The starting design was a nanobody (VHH) of 126 residues, modelled against a transcriptional regulator from Stappiaceae, with all three of its CDR loops resting on the target. The target sequence may represent only one domain of that protein. Structures and changes in binding alike were computed predictions, never laboratory measurements.

Target sequence: MESESQLGLATVLSVCNGPSSLSRKLGGHPTPQAISQWNRVPAERVPEISNVTGVPRHVIRPDLYQVPSLAREQSSSSPQTSKNVGVDP

Starting design: DVQLVESGGGLVQAGGSLRVSCAASGRTSNTFTMGWFRQAPGKEREFVAAILLIVNRTYYADSVKGRFTISRDSAKNTVYLQMNSLKPEDTAVYYCAASKTPNIERFYLGEVVDYWGQGTQVTVSS

This is the structural model for those sequences.
């Protein structure tokens, strides 16, 4: 778990090409030096970092975020049953 | 840019096993996802399995969970799909796919796939 979060950070930094680029995408705070000291992405930073890097949250911090459903077709339409209108065999 | 070459396809009896390989060459340093899709005749291409290369996290379609295993050899830039307990419905052309983003949620849908292999035929006889 902890090593998976370290690899999540490594993924972020590889996508960004390093702490300086990530810091710039975040508006300069935290500084590149602060980012370089991270062992994992801080929990409160995950949403913003996911947005600016395109790395999914569950990849960044798998201990905090569940994998979303990967179903190709989301059959979420379950309207109330009026579809049984007088159907014969 | 990046070239993907599949190998290891063939004919196998139901219940058997087969391992397909995908070798990546070229500018692979910006590739973060590799995986497999398959397409049977008359059907749409469907997701099979993926691996996120830095984190080594694997993802599988429900139809293959427990039977197929994706793995990688980073020294060879090669991804493998071990297919066990094969069924006739696994018959398809298997395509290697790669992406410059670790966005598995889009990759699963066949989106953000930057590179495709030419495919390797897997045929499972009854």
């Amino acid at each position: 778990m902890e090593s998976e979060s370290q690899l999540g950070l490594a993924t972020v930094l590889s996508v960004c090409n390093g702490p300086s680029s990530l810091s710039r995408k975040l508006g300069g705070h935290p500084t590149p030096q602060a980012i370089s000291q991270w062992n994992r992405v801080p929990a409160e930073r995950v949403p913003e970092i996911s947005n600016v890097t395109g790395v999914p949250r569950h990849v960044i911090r798998p201990d905090l975020y569940q994998v979303p459903s990967l179903a190709r077709e989301q059959s979420s339409s379950s309207p109330q049953t009026s579809k049984n209108v007088g159907v014969d065999p | 840019d990046v070239q993907l070459v599949e190998s290891g396809g063939g004919l196998v009896q139901a219940g058997g096993s087969l391992r397909v390989s995908c070798a990546a060459s070229g500018r692979t340093s910006n590739t973060f996802t590799m995986g497999w899709f398959r397409q049977a005749p008359g059907k749409e291409r469907e997701f099979v399995a993926a691996i996120l290369l830095i984190v080594n996290r694997t993802y599988y379609a429900d139809s293959v969970k427990g039977r197929f295993t994706i793995s990688r050899d980073s020294a060879k830039n090669t991804v493998y799909l071990q297919m066990n307990s094969l069924k006739p419905e696994d018959t398809a052309v298997y395509y290697c796919a790669a992406s410059k983003t670790p966005n598995i949620e889009r990759f699963y849908l066949g989106e953000v796939v930057d590179y495709w292999g030419q495919g390797t035929q897997v045929t499972v006889s009854s």

Residues are numbered sequentially along each chain, not by an antibody scheme. In CDR1, F32 lay against the target's helical S14 and V15. In CDR2, L52, I54 and V55 covered the target's L7, A10, T11 and V59, and R57 formed a salt bridge with its E4. The binder's Y59 hydrogen-bonded to target H58 and leaned on V67 and L70. In CDR3, P102 sat against target T11, V15 and V55, while E105 met target P68. The binder's Y108 lay along target L70, A71 and R72, with a hydrogen bond to the L70 backbone. Each round edited the best design so far, here called the parent sequence.

The first round changed L to Y at position 52, where the CDR2 leucine had rested on target V59. The variant came out far behind in the prediction, and no reliable pose was found for it. A tyrosine may be too bulky for the space beside this valine, though without a pose that remained conjecture.

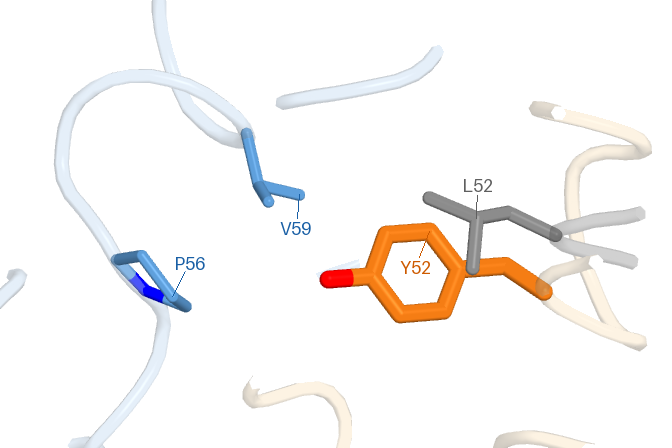
L to Y at position 52, with the old side chain in gray, the new one in orange and target P56 and V59 in blue. Here and below, any dashes link polar atoms that lie close in one sampled model; only those that persist from model to model count as bonds in the text.

The second round changed N to Q at position 103 in CDR3, where the asparagine only grazed target G54 and P56. This was predicted to improve binding, and Q103 was carried forward. The glutamine settled against G54, its extra methylene probably supplying the reach needed to lie on this target loop.

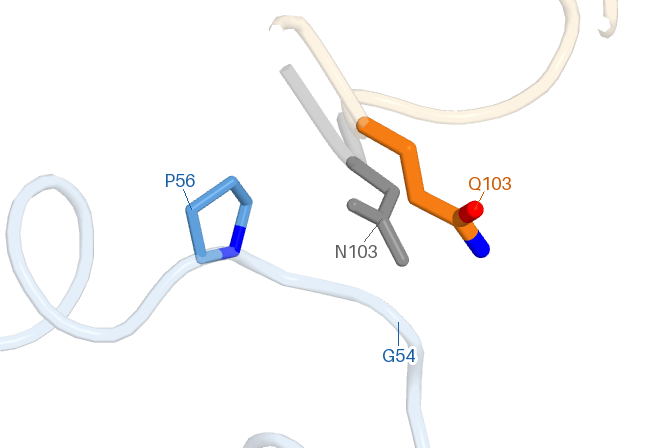
N to Q at position 103, with target G54 and P56.

The third round paired F to H at position 32 with R to L at position 57. The phenylalanine had covered target S14 and V15, and the arginine had held the salt bridge to target E4. The pair came out ahead in the prediction, and both edits entered the parent sequence. In a shifted pose, H32 kept both contacts and added a hydrogen bond to S14, while L57 gave up the salt bridge to lie on target V59. A polar ring plausibly suited the serine and a hydrocarbon side chain the valine, but the gain could not be divided between them.

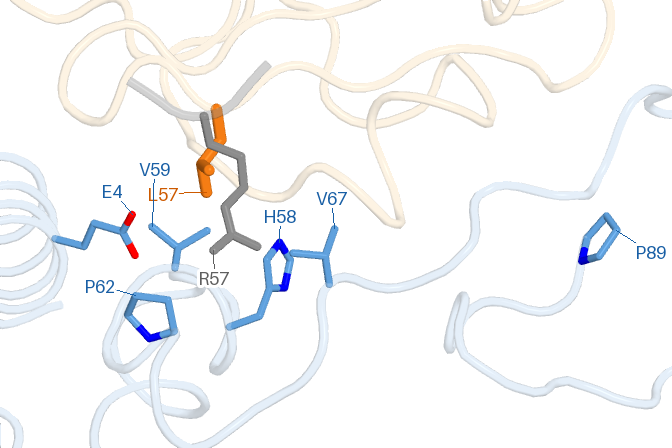
R to L at position 57, with target residues including E4, H58, V59 and P62.

The fourth round changed H to Y at position 32 and L to S at position 57, replacing the binder's partners for target S14 and V15 and for target V59, respectively. Together the edits were predicted to impair binding. The pose moved, Y32 hydrogen-bonded to both the side chain and backbone of S14, and binder Y108 regained a bond to the target L70 backbone that the parent sequence lacked. S57, however, held no consistent contact. Lost nonpolar cover on V59 may have outweighed the added hydrogen bonds, although neither edit was tested alone.

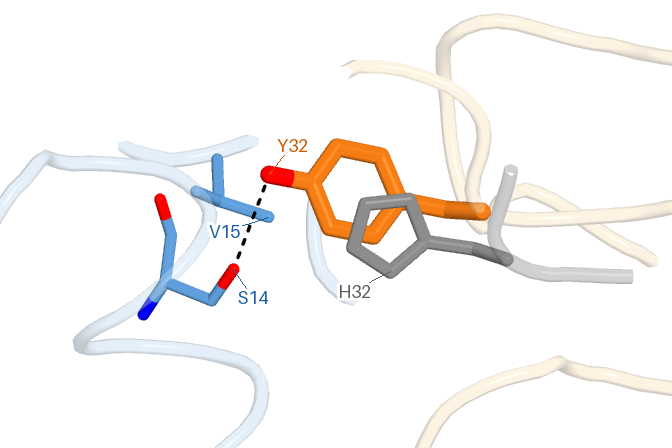
H to Y at position 32, with target S14 and V15.

In the fifth round, L to V at position 57 accompanied P to L at position 102. The leucine had touched target V59, and the proline had nestled among target T11, V15, V55 and P56. The combination was predicted to be severely damaging and gave no dependable pose. Valine has less reach than leucine, and replacing proline both loosens a loop and alters its shape, so either edit could have been responsible.

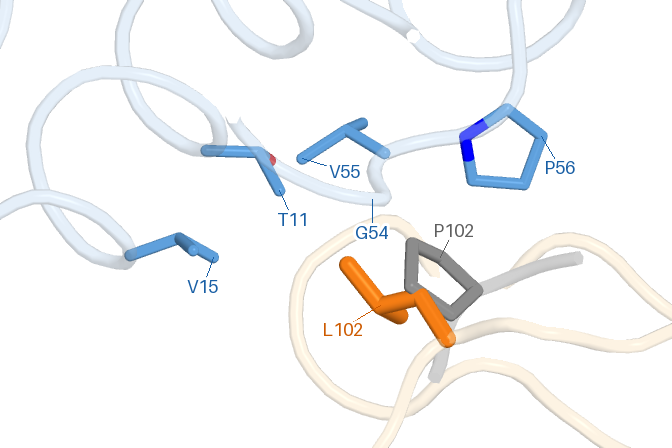
P to L at position 102, with target T11, V15, G54, V55 and P56.

The sixth round changed H to N at position 32, removing the ring that bonded to target S14 and rested on V15. Predicted binding fell sharply. The binder shifted, and N32 merely brushed target T11, S14 and V15. Asparagine can form hydrogen bonds too, so polarity alone seemed insufficient without a ring's breadth to reach the helix.

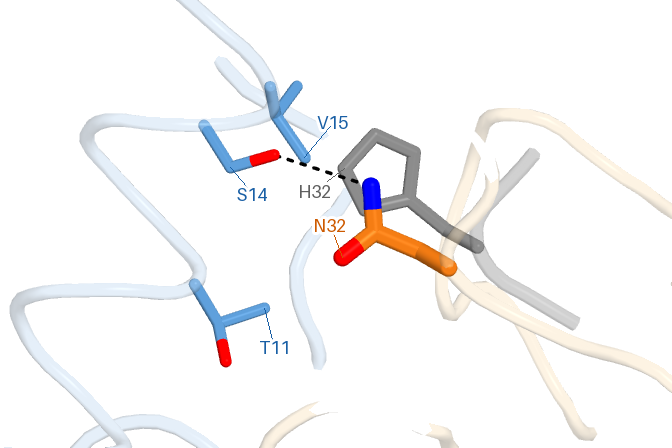
H to N at position 32, with target T11, S14 and V15.

The seventh round changed L to P at position 109, a CDR3 residue in only glancing contact with target R72. This variant finished far behind the parent sequence in the prediction. P109 found no lasting contact, and the pose moved. Although binder P102 picked up target G54, H32 lost its bond to target S14 and its contact with V15, and L52 left target V59. Proline's backbone constraint probably reshaped CDR3, with effects that spread across the interface.

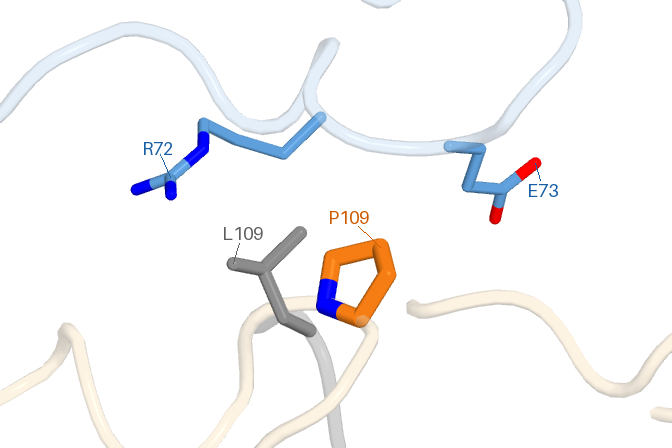
L to P at position 109, with target R72 and E73 and the old binder laid onto the new pose.

In the eighth round, Y to E at position 59 replaced the CDR2 tyrosine that bonded to target H58 and lay on V67 and L70. The edit was predicted to be highly damaging, and no credible pose emerged. A charged carboxylate would be a poor substitute for an aromatic ring against those two hydrophobic side chains.

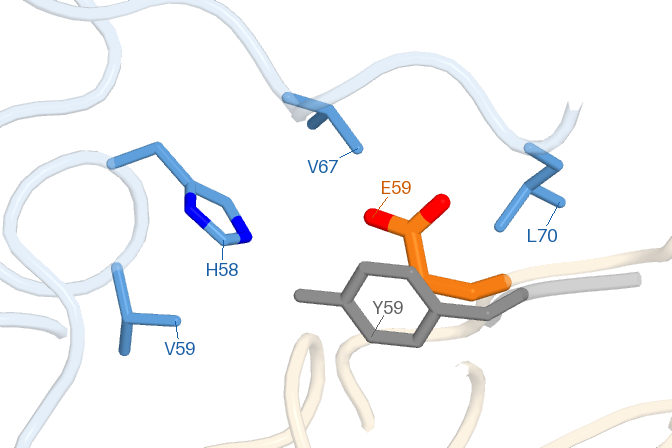
Y to E at position 59, with target H58, V59, V67 and L70.

The ninth round changed Y to F at position 108, where the tyrosine lay against target L70 and R72. Although only a hydroxyl was removed, the edit was predicted to impair binding greatly. In the altered pose, F108 kept L70 but lost R72. The tyrosine had made no hydrogen bond to the target in this parent sequence, so the contacts did not fully explain the size of the loss.

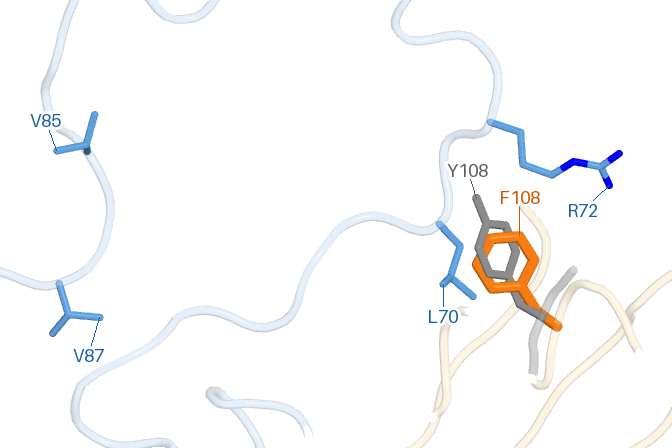
Y to F at position 108, with target L70, R72, V85 and V87.

The tenth round combined H to L at position 32 with Q to D at position 103. The histidine had engaged target S14 and V15, and the glutamine target G54. The pair came out behind in the prediction. L32 scarcely reached V15, while D103 stayed on G54. As the pose shifted, binder L52 and I104 gained target P56, but L52 lost target V59 and P102 lost target T11. Leucine's inability to bond to S14 was one plausible cause, though the new charge at position 103 may also have mattered.

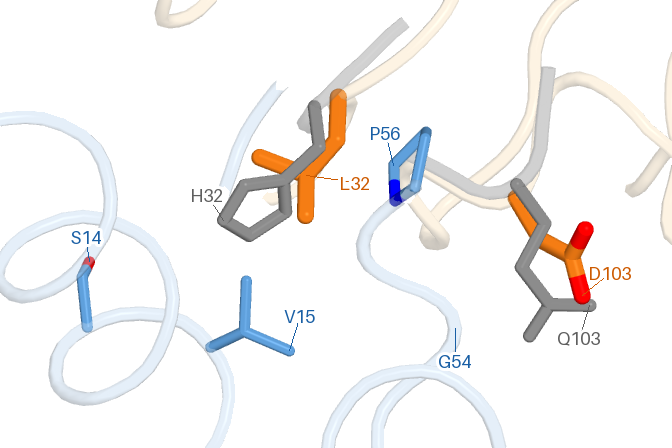
H to L at position 32 and Q to D at position 103, with target S14, V15, G54 and P56.

The eleventh round changed Y to L at position 59 and P to M at position 102. The tyrosine had spanned target H58, V67 and L70, and the proline target T11, V15, V55 and P56. A large loss of binding was predicted, with no trustworthy pose. Both replacements were hydrophobic, which suggested that nonpolar character could not make up for shape or hydrogen bonding at one or both positions.

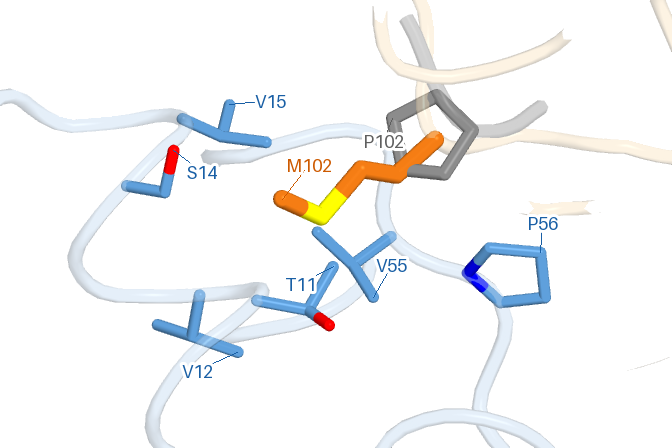
P to M at position 102, with target residues including T11, V15, V55 and P56 and the variant laid onto the earlier design's pose.

The twelfth round made the single edit Y to N at position 59, again replacing the partner of target H58, V67 and L70. It too fell far behind in the prediction and could not be placed with confidence. Asparagine was presumably too short to reproduce the bond to H58 while covering the nonpolar patch.

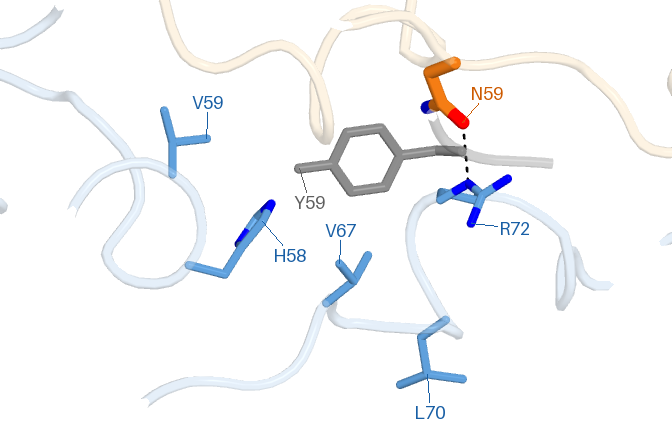
Y to N at position 59, with target H58, V59, V67, L70 and R72.

The thirteenth round changed L to Y at position 109, where the leucine hardly met target R72. The edit was predicted to be advantageous, and Y109 joined the parent sequence. With the pose adjusted, the tyrosine lay against R72 and hydrogen-bonded to its backbone, while binder E111 formed a salt bridge with the same arginine. A broad ring with a polar tip appeared well suited to this long, charged residue, turning a marginal contact into an anchor.

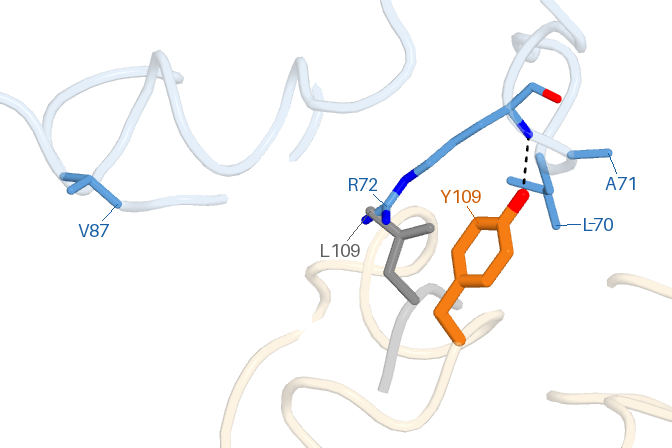
L to Y at position 109, with target L70, A71, R72 and V87.

The fourteenth round joined Q to S at position 103 with Y to L at position 108. The glutamine had rested on target G54, and the tyrosine now lay on target L70 and A71. The edits were predicted to impair binding severely and left no convincing pose. Both shortened a contacting side chain. The earlier result with phenylalanine cast suspicion on position 108, but the serine could not be excluded.

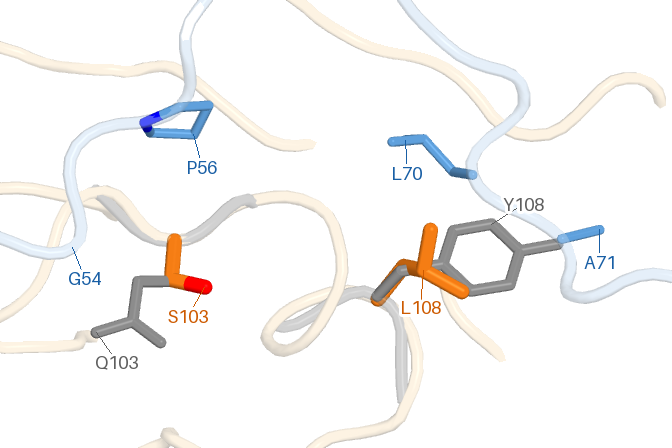
Y to L at position 108 and Q to S at position 103, with target G54, P56, L70 and A71 and the variant laid onto the earlier design's pose.

The fifteenth round changed Y to H at position 109, where the tyrosine lay on target R72 and bonded to its backbone. Histidine came out behind in the prediction. It still touched R72 and hydrogen-bonded to it, but no longer through the target backbone. The smaller ring may have lacked the reach for that particular bond.

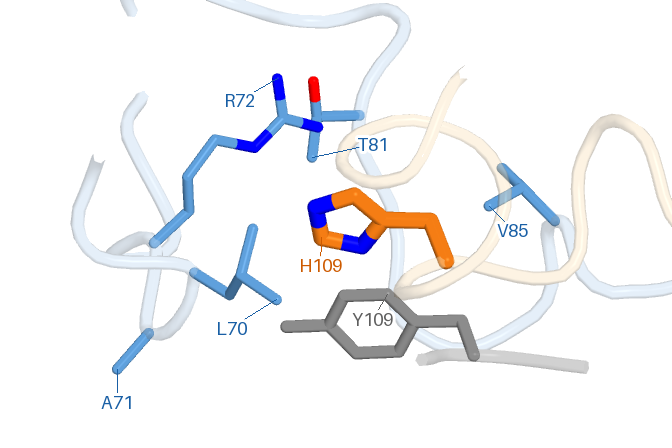
Y to H at position 109, with target residues including L70, A71 and R72.

The sixteenth round changed Y to V at position 59, where the tyrosine bonded to target H58 and lay against H58, V67 and L70. This was predicted to be strongly damaging. The valine retained only L70, while binder L57 lost target V59 and binder I104 lost target L70. The tyrosine thus seemed to support neighbouring contacts as well as making its own.

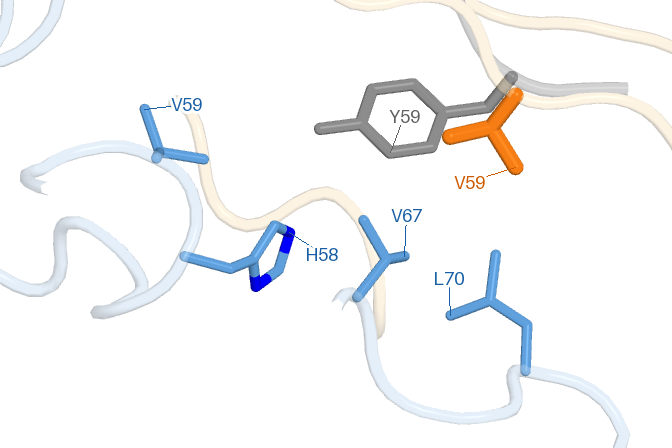
Y to V at position 59, with target H58, V59, V67 and L70.

The seventeenth round changed V to I at position 55 and L to I at position 57, both in CDR2. The valine had touched target L7 and V59, and the leucine target V59. The pair was predicted to improve binding, and both edits were kept. I55 preserved its predecessor's contacts and also reached target P62, while I57 remained on V59. The extra carbon at position 55 may have filled this hydrophobic patch more completely, although the two effects were not separated.

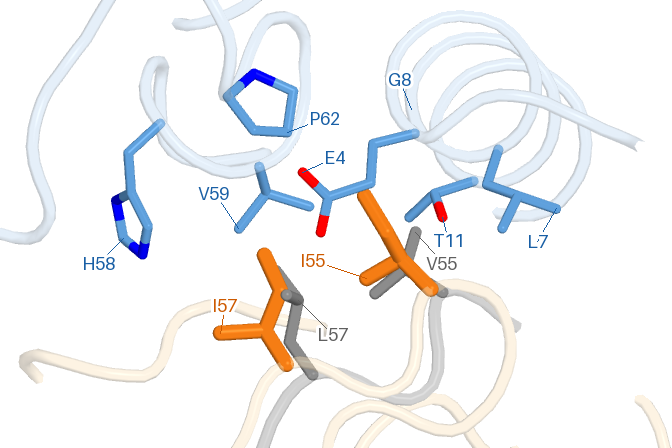
V to I at position 55 and L to I at position 57, with target residues including L7, V59 and P62.

That variant was the best design overall. Carrying H32, I55, I57, Q103 and Y109, it came out far ahead of the starting design in the prediction, with a confidently modelled interface.

Final design: DVQLVESGGGLVQAGGSLRVSCAASGRTSNTHTMGWFRQAPGKEREFVAAILLIINITYYADSVKGRFTISRDSAKNTVYLQMNSLKPEDTAVYYCAASKTPQIERFYYGEVVDYWGQGTQVTVSS

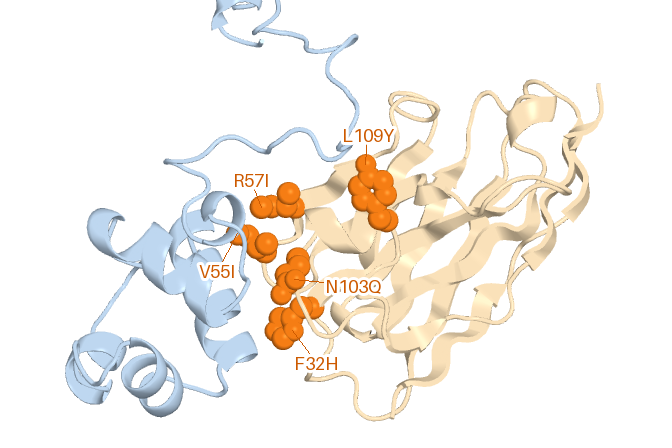
The whole final complex, with the target in pale blue, the binder in pale orange and the side chains that differ from the start as orange spheres.

For this target, the predictions favored aliphatic CDR2 side chains over the surface formed by target L7, A10, T11, V59 and P62: leucine at binder position 52 and isoleucine at 54, 55 and 57. The salt bridge to target E4 appeared dispensable. They favored tyrosine at binder position 59, bonding to target H58 while covering V67 and L70, and histidine at 32, a polar ring for target S14 and V15. In CDR3, the preferred residues were proline at 102 against target T11, V15 and V55, glutamine at 103 against target G54, and tyrosines at 108 and 109 along target L70 to R72, with binder E111 pairing with that arginine.

The predictions weighed against tyrosine at binder position 52, asparagine at 32, phenylalanine at 108, proline or histidine at 109, and every replacement tried for Y59. Small side chains at 57 and substitutes for P102 also fared poorly, though they were seen only alongside other edits. Overall, the modelled interface favored edits that extended a light contact while leaving the established tyrosines and the shape of CDR3 intact.